Researcher: The target is the flagellar basal-body rod protein FlgG from Anaerotignum, and the binder is a 64-residue minibinder.

Target sequence: MEMSFYNGKVGAAAQQTKLDVVANNIANVNTAGYKTKNQSFSDLMYNNMAGKDGLESKVKVGSGAKADRTSISFEKGSTNLSSSDLDFTIEGRGFFALQNPQTKKYCYTTNGSFVLSQKEDGFYLTSKEGYFVIGESGNPIKIKTDDGNLTEEETDKDGNPLDGETVSVKDAKPAVFDFPRTEGMLSIGDTNFVPVEKNGKPFLVEARVTSGSFEGSNVDISKEFVKVIEAQRAYQYSLRVVQTTDEIQNLVNNLR

Starting design: SMADIQIKNLKKLIAIMKDPEIKKILEKAVERLKREKGKLSDIEVLEIASAAFEAAFEIYYKKQ

Backbone model:
Amino acid sequence: MEMSFYNGKVGAAAQQTKLDVVANNIANVNTAGYKTKNQSFSDLMYNNMAGKDGLESKVKVGSGAKADRTSISFEKGSTNLSSSDLDFTIEGRGFFALQNPQTKKYCYTTNGSFVLSQKEDGFYLTSKEGYFVIGESGNPIKIKTDDGNLTEEETDKDGNPLDGETVSVKDAKPAVFDFPRTEGMLSIGDTNFVPVEKNGKPFLVEARVTSGSFEGSNVDISKEFVKVIEAQRAYQYSLRVVQTTDEIQNLVNNLR
Amino acid sequence: SMADIQIKNLKKLIAIMKDPEIKKILEKAVERLKREKGKLSDIEVLEIASAAFEAAFEIYYKKQ
């Protein structure tokens, strides 16, 4: 068996998986806080195992979504002004912390496009999936409302003091966390991330958080097009290497 | 089948691209692959898909 034959087959499989990653990046060019995913050899091995209906592809992490082992580029996207006071941007490095209300587990996000979610005890700032946005105290951020409308009053409608984590939207301060190393963080969904042991412990940072804006995607469509073209060409060459090896064997067999 | 894989990939890009000229190029490739399914080698299928991606990129680049 020829080395070129083995390399061609492995190369073809690797390039097909790379095409899937690049297509997903392009599909998310307009997704707030989206971070470009890139393929590595270890990520290709993991994804190939998951494509065989492996148990790991169905394991939920923190949020009830499956984890993805692609490399992630955390470069900042553009800042876009928004009419929503519930949209936030971190100036500089960092992640917002989210807590799944069912599992109580944490994940981290670069998507600051939040919403209000009504619970029995009031309104909370959440991601669109319904995960609590964590404040600097480590507790979910509870938003002051009066009959479902935003307010800046210091008491509820019955005159009782609001708890210490209940704030006006204007005063909401989502906590910002960073990691000693961000390389190798797992992606869950499009904009949510979970650390592994090598990332270190998350630590709170004092970062400026601006309301009324959101971070755009860091996808560059021109670069992603080039990646698609290169992956397609590499795939073609891998298949031609396999065919050429077979043709050489047939030619040798037919020489008499 | 390689034709089915490439049709799926082309349709994924058609769904996310907004430029009608780019969509038209990619759609022509899909129609070619559908029409000639079973008549093309895997390499020929990939050549058609690659030509479509390259034409789409050329259009995108010129409009930047």

How does the starting design sit?

Modeller: It lays its first and third helices against a helical face of the target. From helix 1, M2 touches target Y235, Q6 hydrogen-bonds to Q232, and L13 and I16 meet I26. Helix 3 runs from I43, against target L239 and R240, to F57 and Y60, around target S222 and F225. Along the way, binder E47 and E54 form salt bridges with R240 and R233. All structures and outcomes here are computed, and none has been tested experimentally.

Researcher: Does N9V+I16M+Q64R make this a better binder?

Modeller: No, it is predicted to be a worse one. Binder N9 originally grazes target Q16, L19 and D20, I16 rests on I26 and A27, and Q64 has no lasting contact. With all three changed, the binder has no reliable placement, so I can't single out a cause. The start remains the running best.

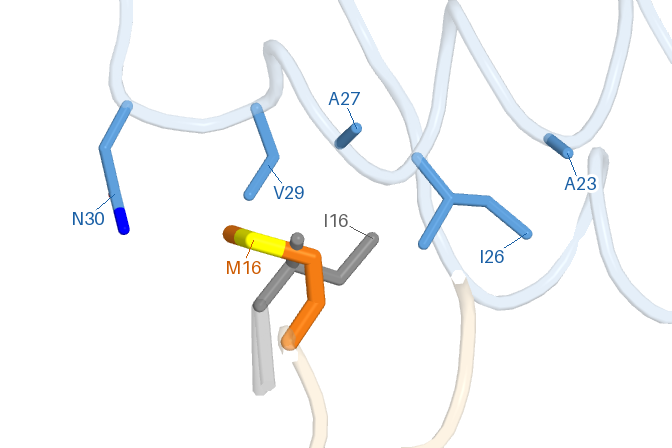
I16M beside target A23, I26 and A27, with the old side chain gray, the new one orange and target residues blue. Throughout, dashed lines are the polar contacts of just the one model drawn; only those that persist from model to model count as bonds in the text.

Researcher: Is I43Y something I'd regret ordering, binding-wise?

Modeller: Not really; predicted binding is about unchanged. On helix 3, isoleucine touches target L239, R240 and Q243, whereas tyrosine lies against Q236 and R240 and hydrogen-bonds to the latter. Binder N9 gains contact with L19, but E47 loses its salt bridge and L46 its backbone hydrogen bond to Q236. Gains and losses may cancel, and the substitution is not kept.

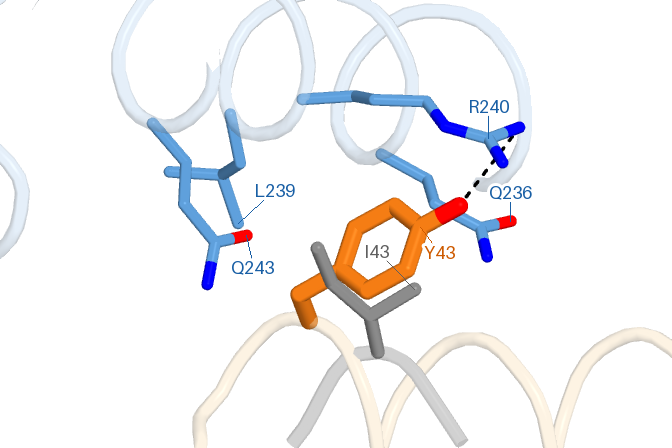
I43Y with target Q236, L239, R240 and Q243.

Researcher: Does I16L reduce the binder's affinity for the target?

Modeller: No, modelled affinity seems steady. Leucine keeps this helix 1 position against target I26 and A27 and also reaches A23. That small hydrophobic patch appears to accept either isomer, and the running best stays as it is.

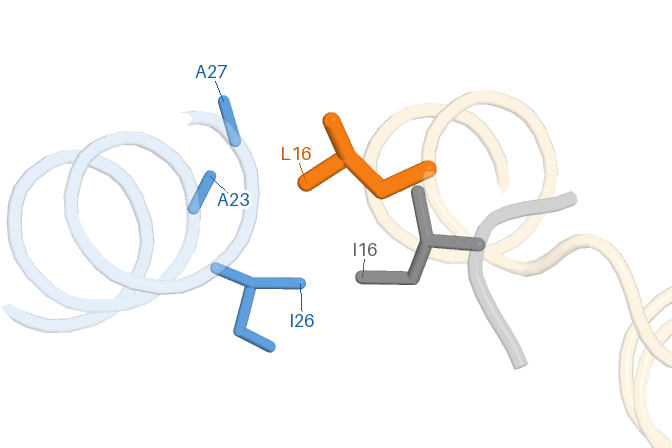
I16L with target A23, I26 and A27.

Researcher: Verdict on I16Y?

Modeller: Detrimental, by prediction. Isoleucine fits against target I26 and A27, but the tyrosine design has no dependable bound arrangement. Since leucine is tolerated, I suspect the polar-tipped ring is too bulky for this patch. I16 stays.

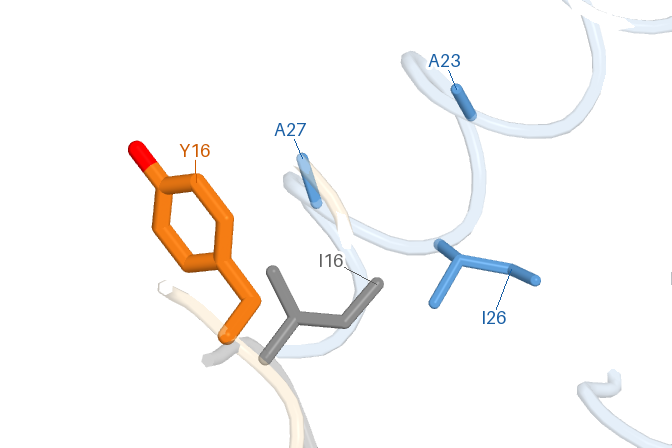
I16Y with target A23, I26 and A27.

Researcher: Is binding lower or higher after E54Y?

Modeller: Lower, as computed. Binder E54, on helix 3, leans on target I229 and pairs its charge with R233. With tyrosine, the binder's position becomes uncertain. Losing the salt bridge is a plausible cause, though the added bulk could matter too. E54 is retained.

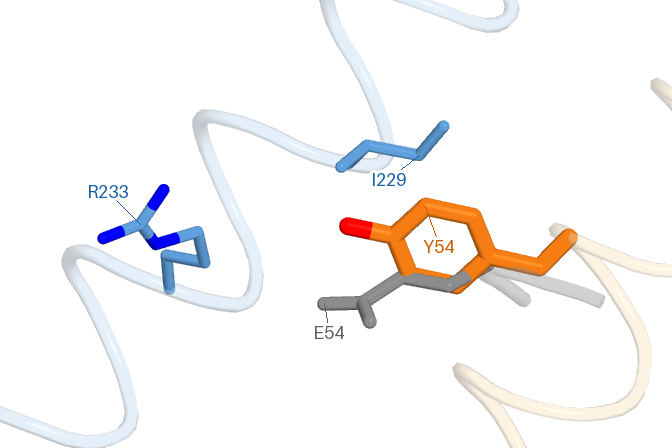
E54Y with target I229 and R233.

Researcher: Does F53T make it a better binder?

Modeller: Yes, it is predicted to. The phenylalanine on helix 3 contacts target V228 and Q232. Threonine keeps both, adds F225 and hydrogen-bonds to Q232, which gives up its bond to binder Q6. A small side chain with a methyl and a hydroxyl may suit this boundary between hydrophobic and polar surface. This design becomes the running best.

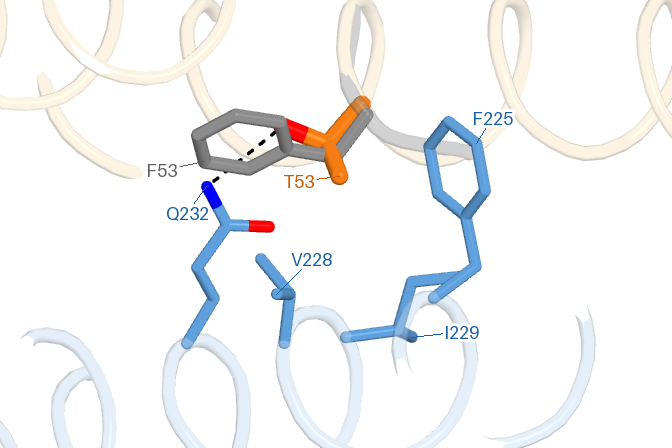
F53T with target F225, V228, I229 and Q232.

Researcher: Would I regret ordering S50T on top of that?

Modeller: No, it improves predicted binding. In the running best, binder S50, a helical turn from T53, simply rests against target Q232. Threonine holds that contact and hydrogen-bonds to Q236. Its extra methyl may help seat the hydroxyl in this setting. S50T is carried forward with F53T.

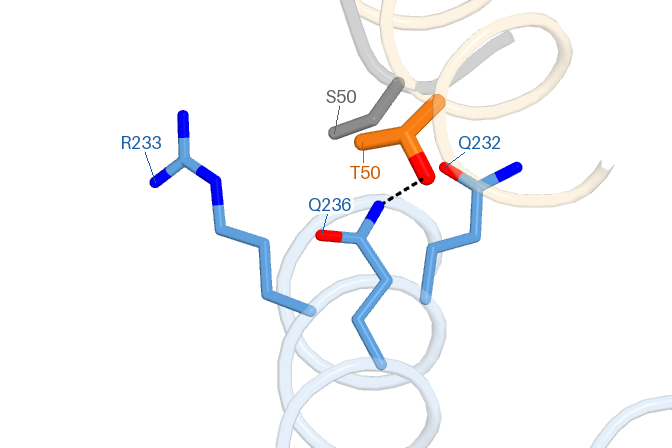
S50T with target Q232, R233 and Q236.

Researcher: Does M17I+A49Y+Y61T reduce affinity?

Modeller: Yes, predicted affinity drops sharply. Binder M17, in a loop, spans target I26 and F225, while isoleucine reaches only F225. Tyrosine at 49 presses on Q232, which alanine only skims, and position 61 stays at the fringe of S222. Binder T53 also loses V228 and I229. The new tyrosine might displace helix 3, but its effect can't be separated from the others. None is kept.

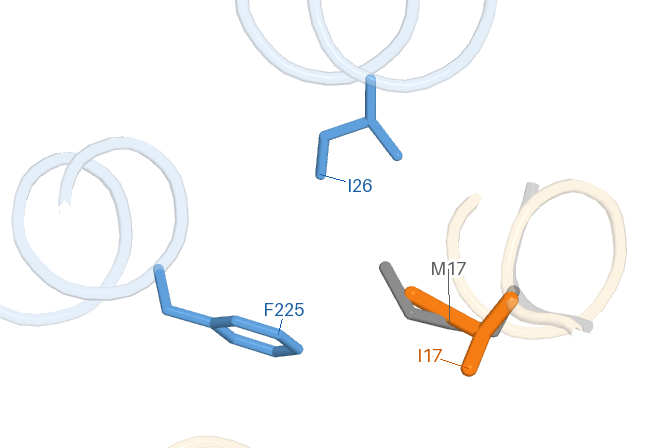
M17I with target I26 and F225.

Researcher: Verdict on F57G?

Modeller: Neutral, in the predictions. Binder F57 covers target S222, F225, V226 and I229, whereas glycine hardly reaches F225, and binder M17 loses I26 as well. Removing a ring and putting glycine in a helix would normally cost something, so the contacts don't explain this result. The running best keeps F57.

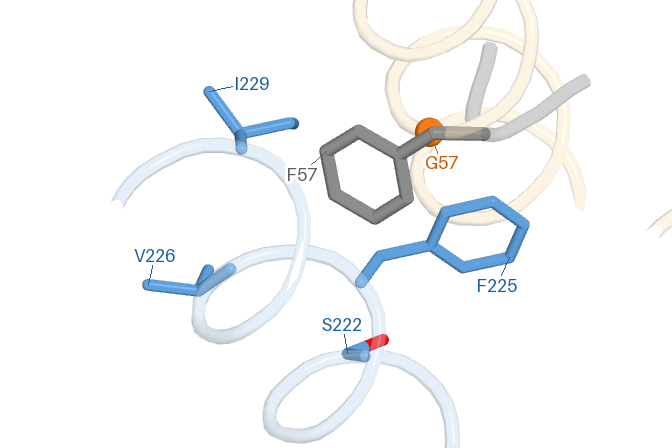
F57G with target S222, F225, V226 and I229.

Researcher: Is binding lower or higher after T50L?

Modeller: Predicted binding is lower. Leucine still touches target Q232 and adds R233, and binder L46 gains L239, but the hydrogen bond to Q236 disappears. A larger, wholly nonpolar side chain probably fits poorly among these polar residues. T50 stays.

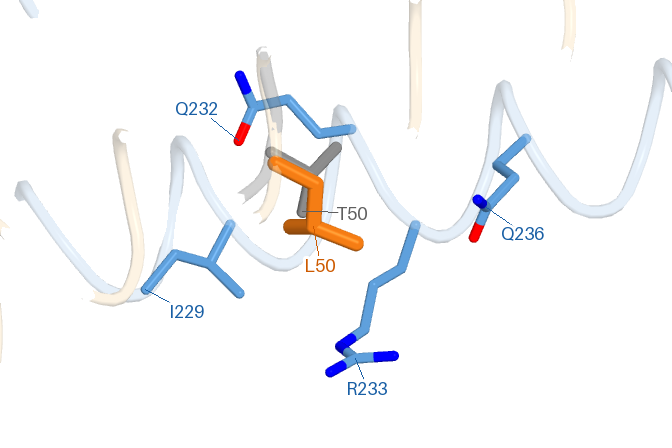
T50L with target I229, Q232, R233 and Q236.

Researcher: Does K8R make this a better binder?

Modeller: No, it's no different as modelled. Lysine and arginine at this helix 1 position both only brush target Q16. Exchanging one positive side chain for another at the rim seems to matter little, and K8 remains.

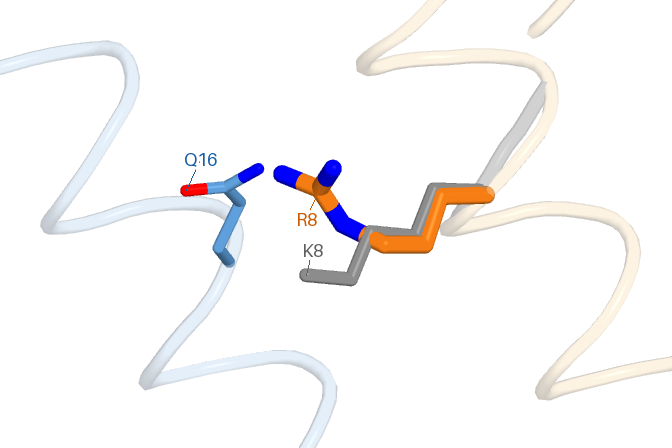
K8R with target Q16.

Researcher: Is K12F something I'd regret ordering?

Modeller: Probably; predicted binding gets much worse. Binder K12 lays its hydrocarbon stem across target L19 and A23 and forms a salt bridge with D20. Phenylalanine keeps only A23. Although binder T53 gains F225, N9 and L13 lose L19, and Q6 loses a hydrogen bond to Q15. This suggests that the lysine helps hold much of helix 1 in place. It stays.

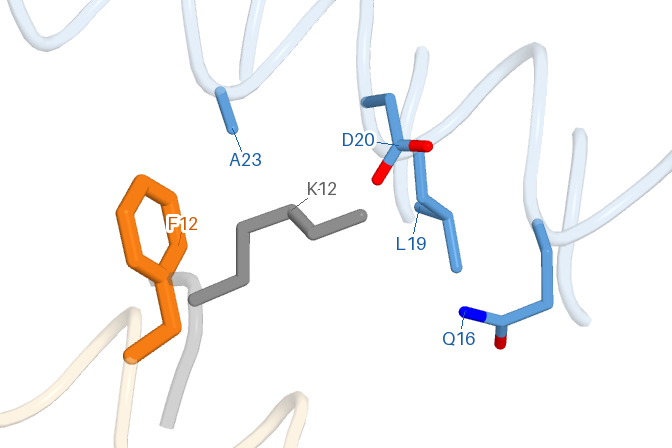
K12F with target Q16, L19, D20 and A23.

Researcher: Does T50N reduce affinity?

Modeller: Yes, computed affinity falls a long way. Like threonine, asparagine touches target Q232 and hydrogen-bonds to Q236, so its own contacts don't account for the drop. Elsewhere, binder M17 loses I26, I43 loses Q243 and T53 loses I229. Its different shape may shift how the binder sits, and the hydrogen bond alone is apparently not enough. T50 is retained.

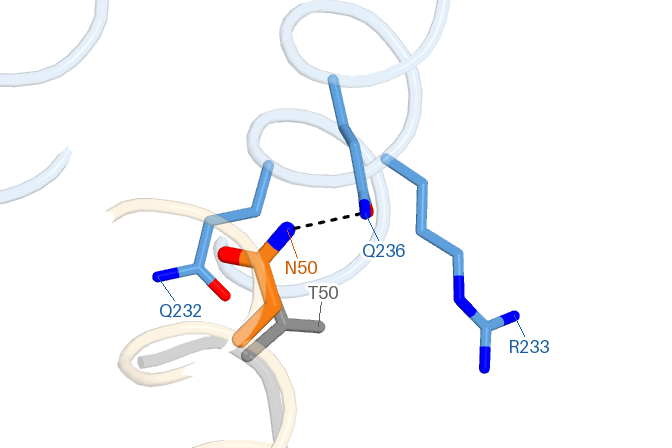
T50N with target Q232, R233 and Q236.

Researcher: Verdict on T50Y+T53F+F57M?

Modeller: Strongly detrimental, by prediction. The design removes the threonines that hydrogen-bond to target Q236 and Q232, along with the ring lying over F225 and I229, and no trustworthy complex emerges. Aromatics on adjacent turns could crowd Q232, but no single substitution can be blamed. The running best is unchanged.

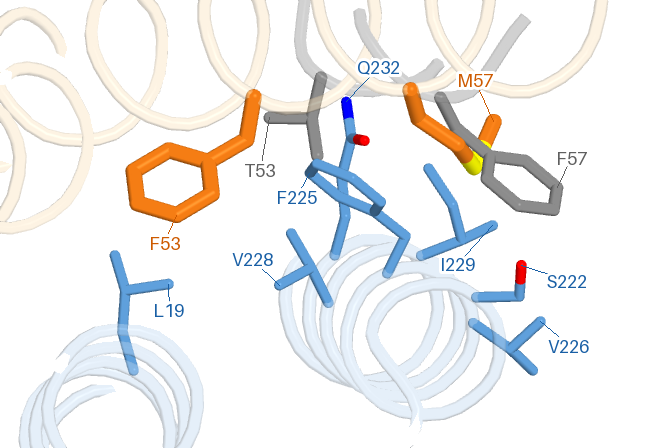
T53F and F57M with target F225, V228, I229 and Q232.

Researcher: Is binding lower or higher after I16L+D42E+I43Y?

Modeller: Higher, as predicted. Binder L16 adds target A27 to A23 and I26. E42 hydrogen-bonds to Y235, where aspartate has no stable partner. Y43 keeps L239 and R240, trades Q243 for Q236 and hydrogen-bonds to R240. On helix 1, M2 gains target A12 and N9 bonds to the backbone of Q15. In exchange, binder E47 loses its salt bridge, T50 its bond to Q236, and T53 its packing against Q232. All three substitutions enter the running best, though this comparison can't divide the credit.

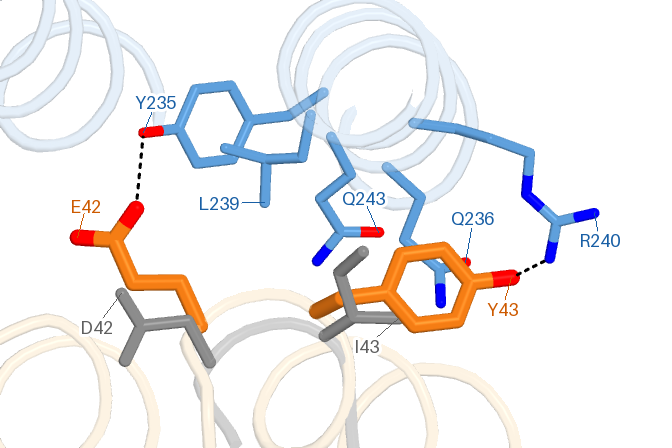
I43Y and D42E with target Y235, Q236, L239, R240 and Q243.

Researcher: Does going back with E42D make it a better binder?

Modeller: No, a worse one in the predictions. Aspartate loses the hydrogen bond to target Y235 and only grazes L239. It has the same charge but is a methylene shorter, so reach is the likely issue. This isolates E42 as a contributor to the running best, and it stays.

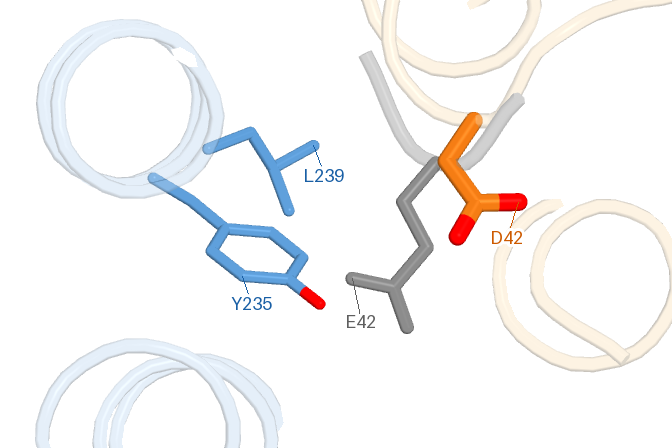
E42D with target Y235 and L239.

Researcher: Would I regret ordering N9Y+L46Q+T50S?

Modeller: Not really; expected binding is about the same. Binder Y9 keeps target L19 and gains V228 but gives up the bond to Q15's backbone. Q46 stays against Y235 and Q236 and hydrogen-bonds to Q15 and the backbone of Q232, while position 50 moves from Q232 to R233. Other contacts shuffle too: binder K12 and L13 lose L19, and T53 gains F225. These exchanges may balance out, and none of the substitutions is kept.

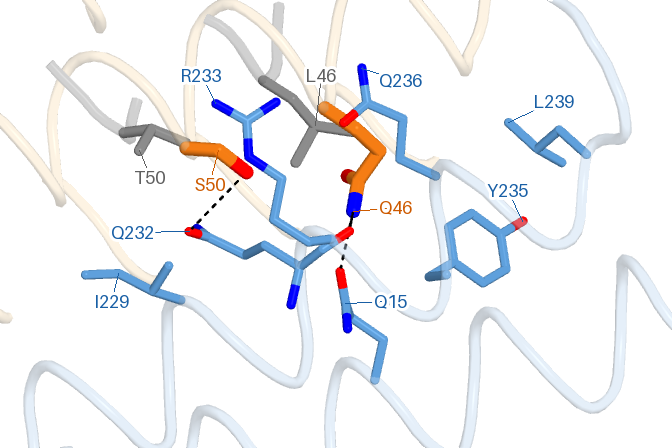
L46Q and T50S with target Q15, Q232, R233, Y235 and Q236.

Researcher: Does T50S alone reduce affinity?

Modeller: No, predicted affinity seems steady. Both side chains rest on target Q232, and binder Y43 gains a backbone hydrogen bond to Q236. In this running best, T50 already lacks its own bond to Q236, which may be why its earlier advantage over serine has faded. T50 stays.

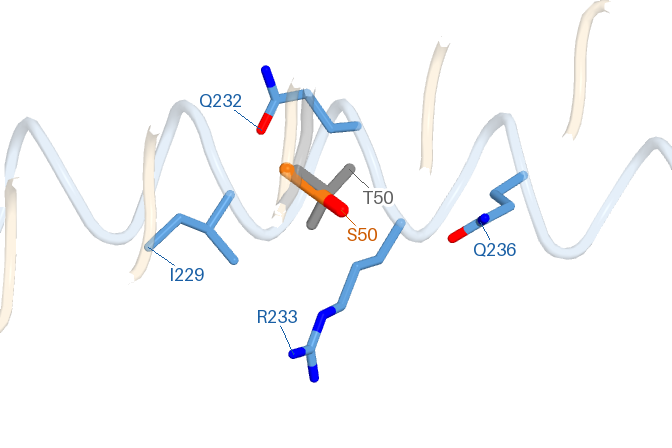
T50S with target I229, Q232, R233 and Q236.

Researcher: Which design is best overall?

Modeller: The one carrying I16L+D42E+I43Y+S50T+F53T. It is predicted to bind far better than the start, and its interface is modelled with confidence.

Final design: SMADIQIKNLKKLIALMKDPEIKKILEKAVERLKREKGKLSEYEVLEIATAATEAAFEIYYKKQ

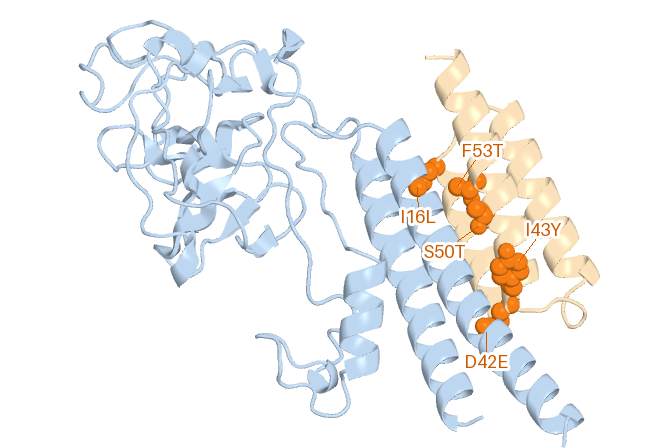
The whole final complex, with the target pale blue, the binder pale orange and the side chains that differ from the start as orange spheres.

Researcher: So what does this target want from a binder?

Modeller: The predictions favor two helices that cover its hydrophobic patches and pair with the polar residues beside them. On binder helix 1, that means lysine at 12, lying on target L19 and reaching D20, and leucine or isoleucine at 16 for the patch around I26. The loop's M17 spans target I26 and F225, though it is never varied alone.

On helix 3, they favor glutamate at 42, long enough to reach target Y235, and glutamate at 54, opposite R233. Position 43 takes isoleucine or tyrosine against L239 and R240. Facing target Q232, small hydroxyl-bearing side chains fare best: threonine at 53 and at 50, where serine does as well in the final background. Binder A56, F57 and Y60 cover target F225, yet the F57 ring can go at little predicted cost, so extensive contact need not make a residue essential.

The predictions argue against phenylalanine at binder position 12, tyrosine at 16 or 54, the shorter aspartate at 42, leucine or asparagine at 50, and a return to phenylalanine at 53.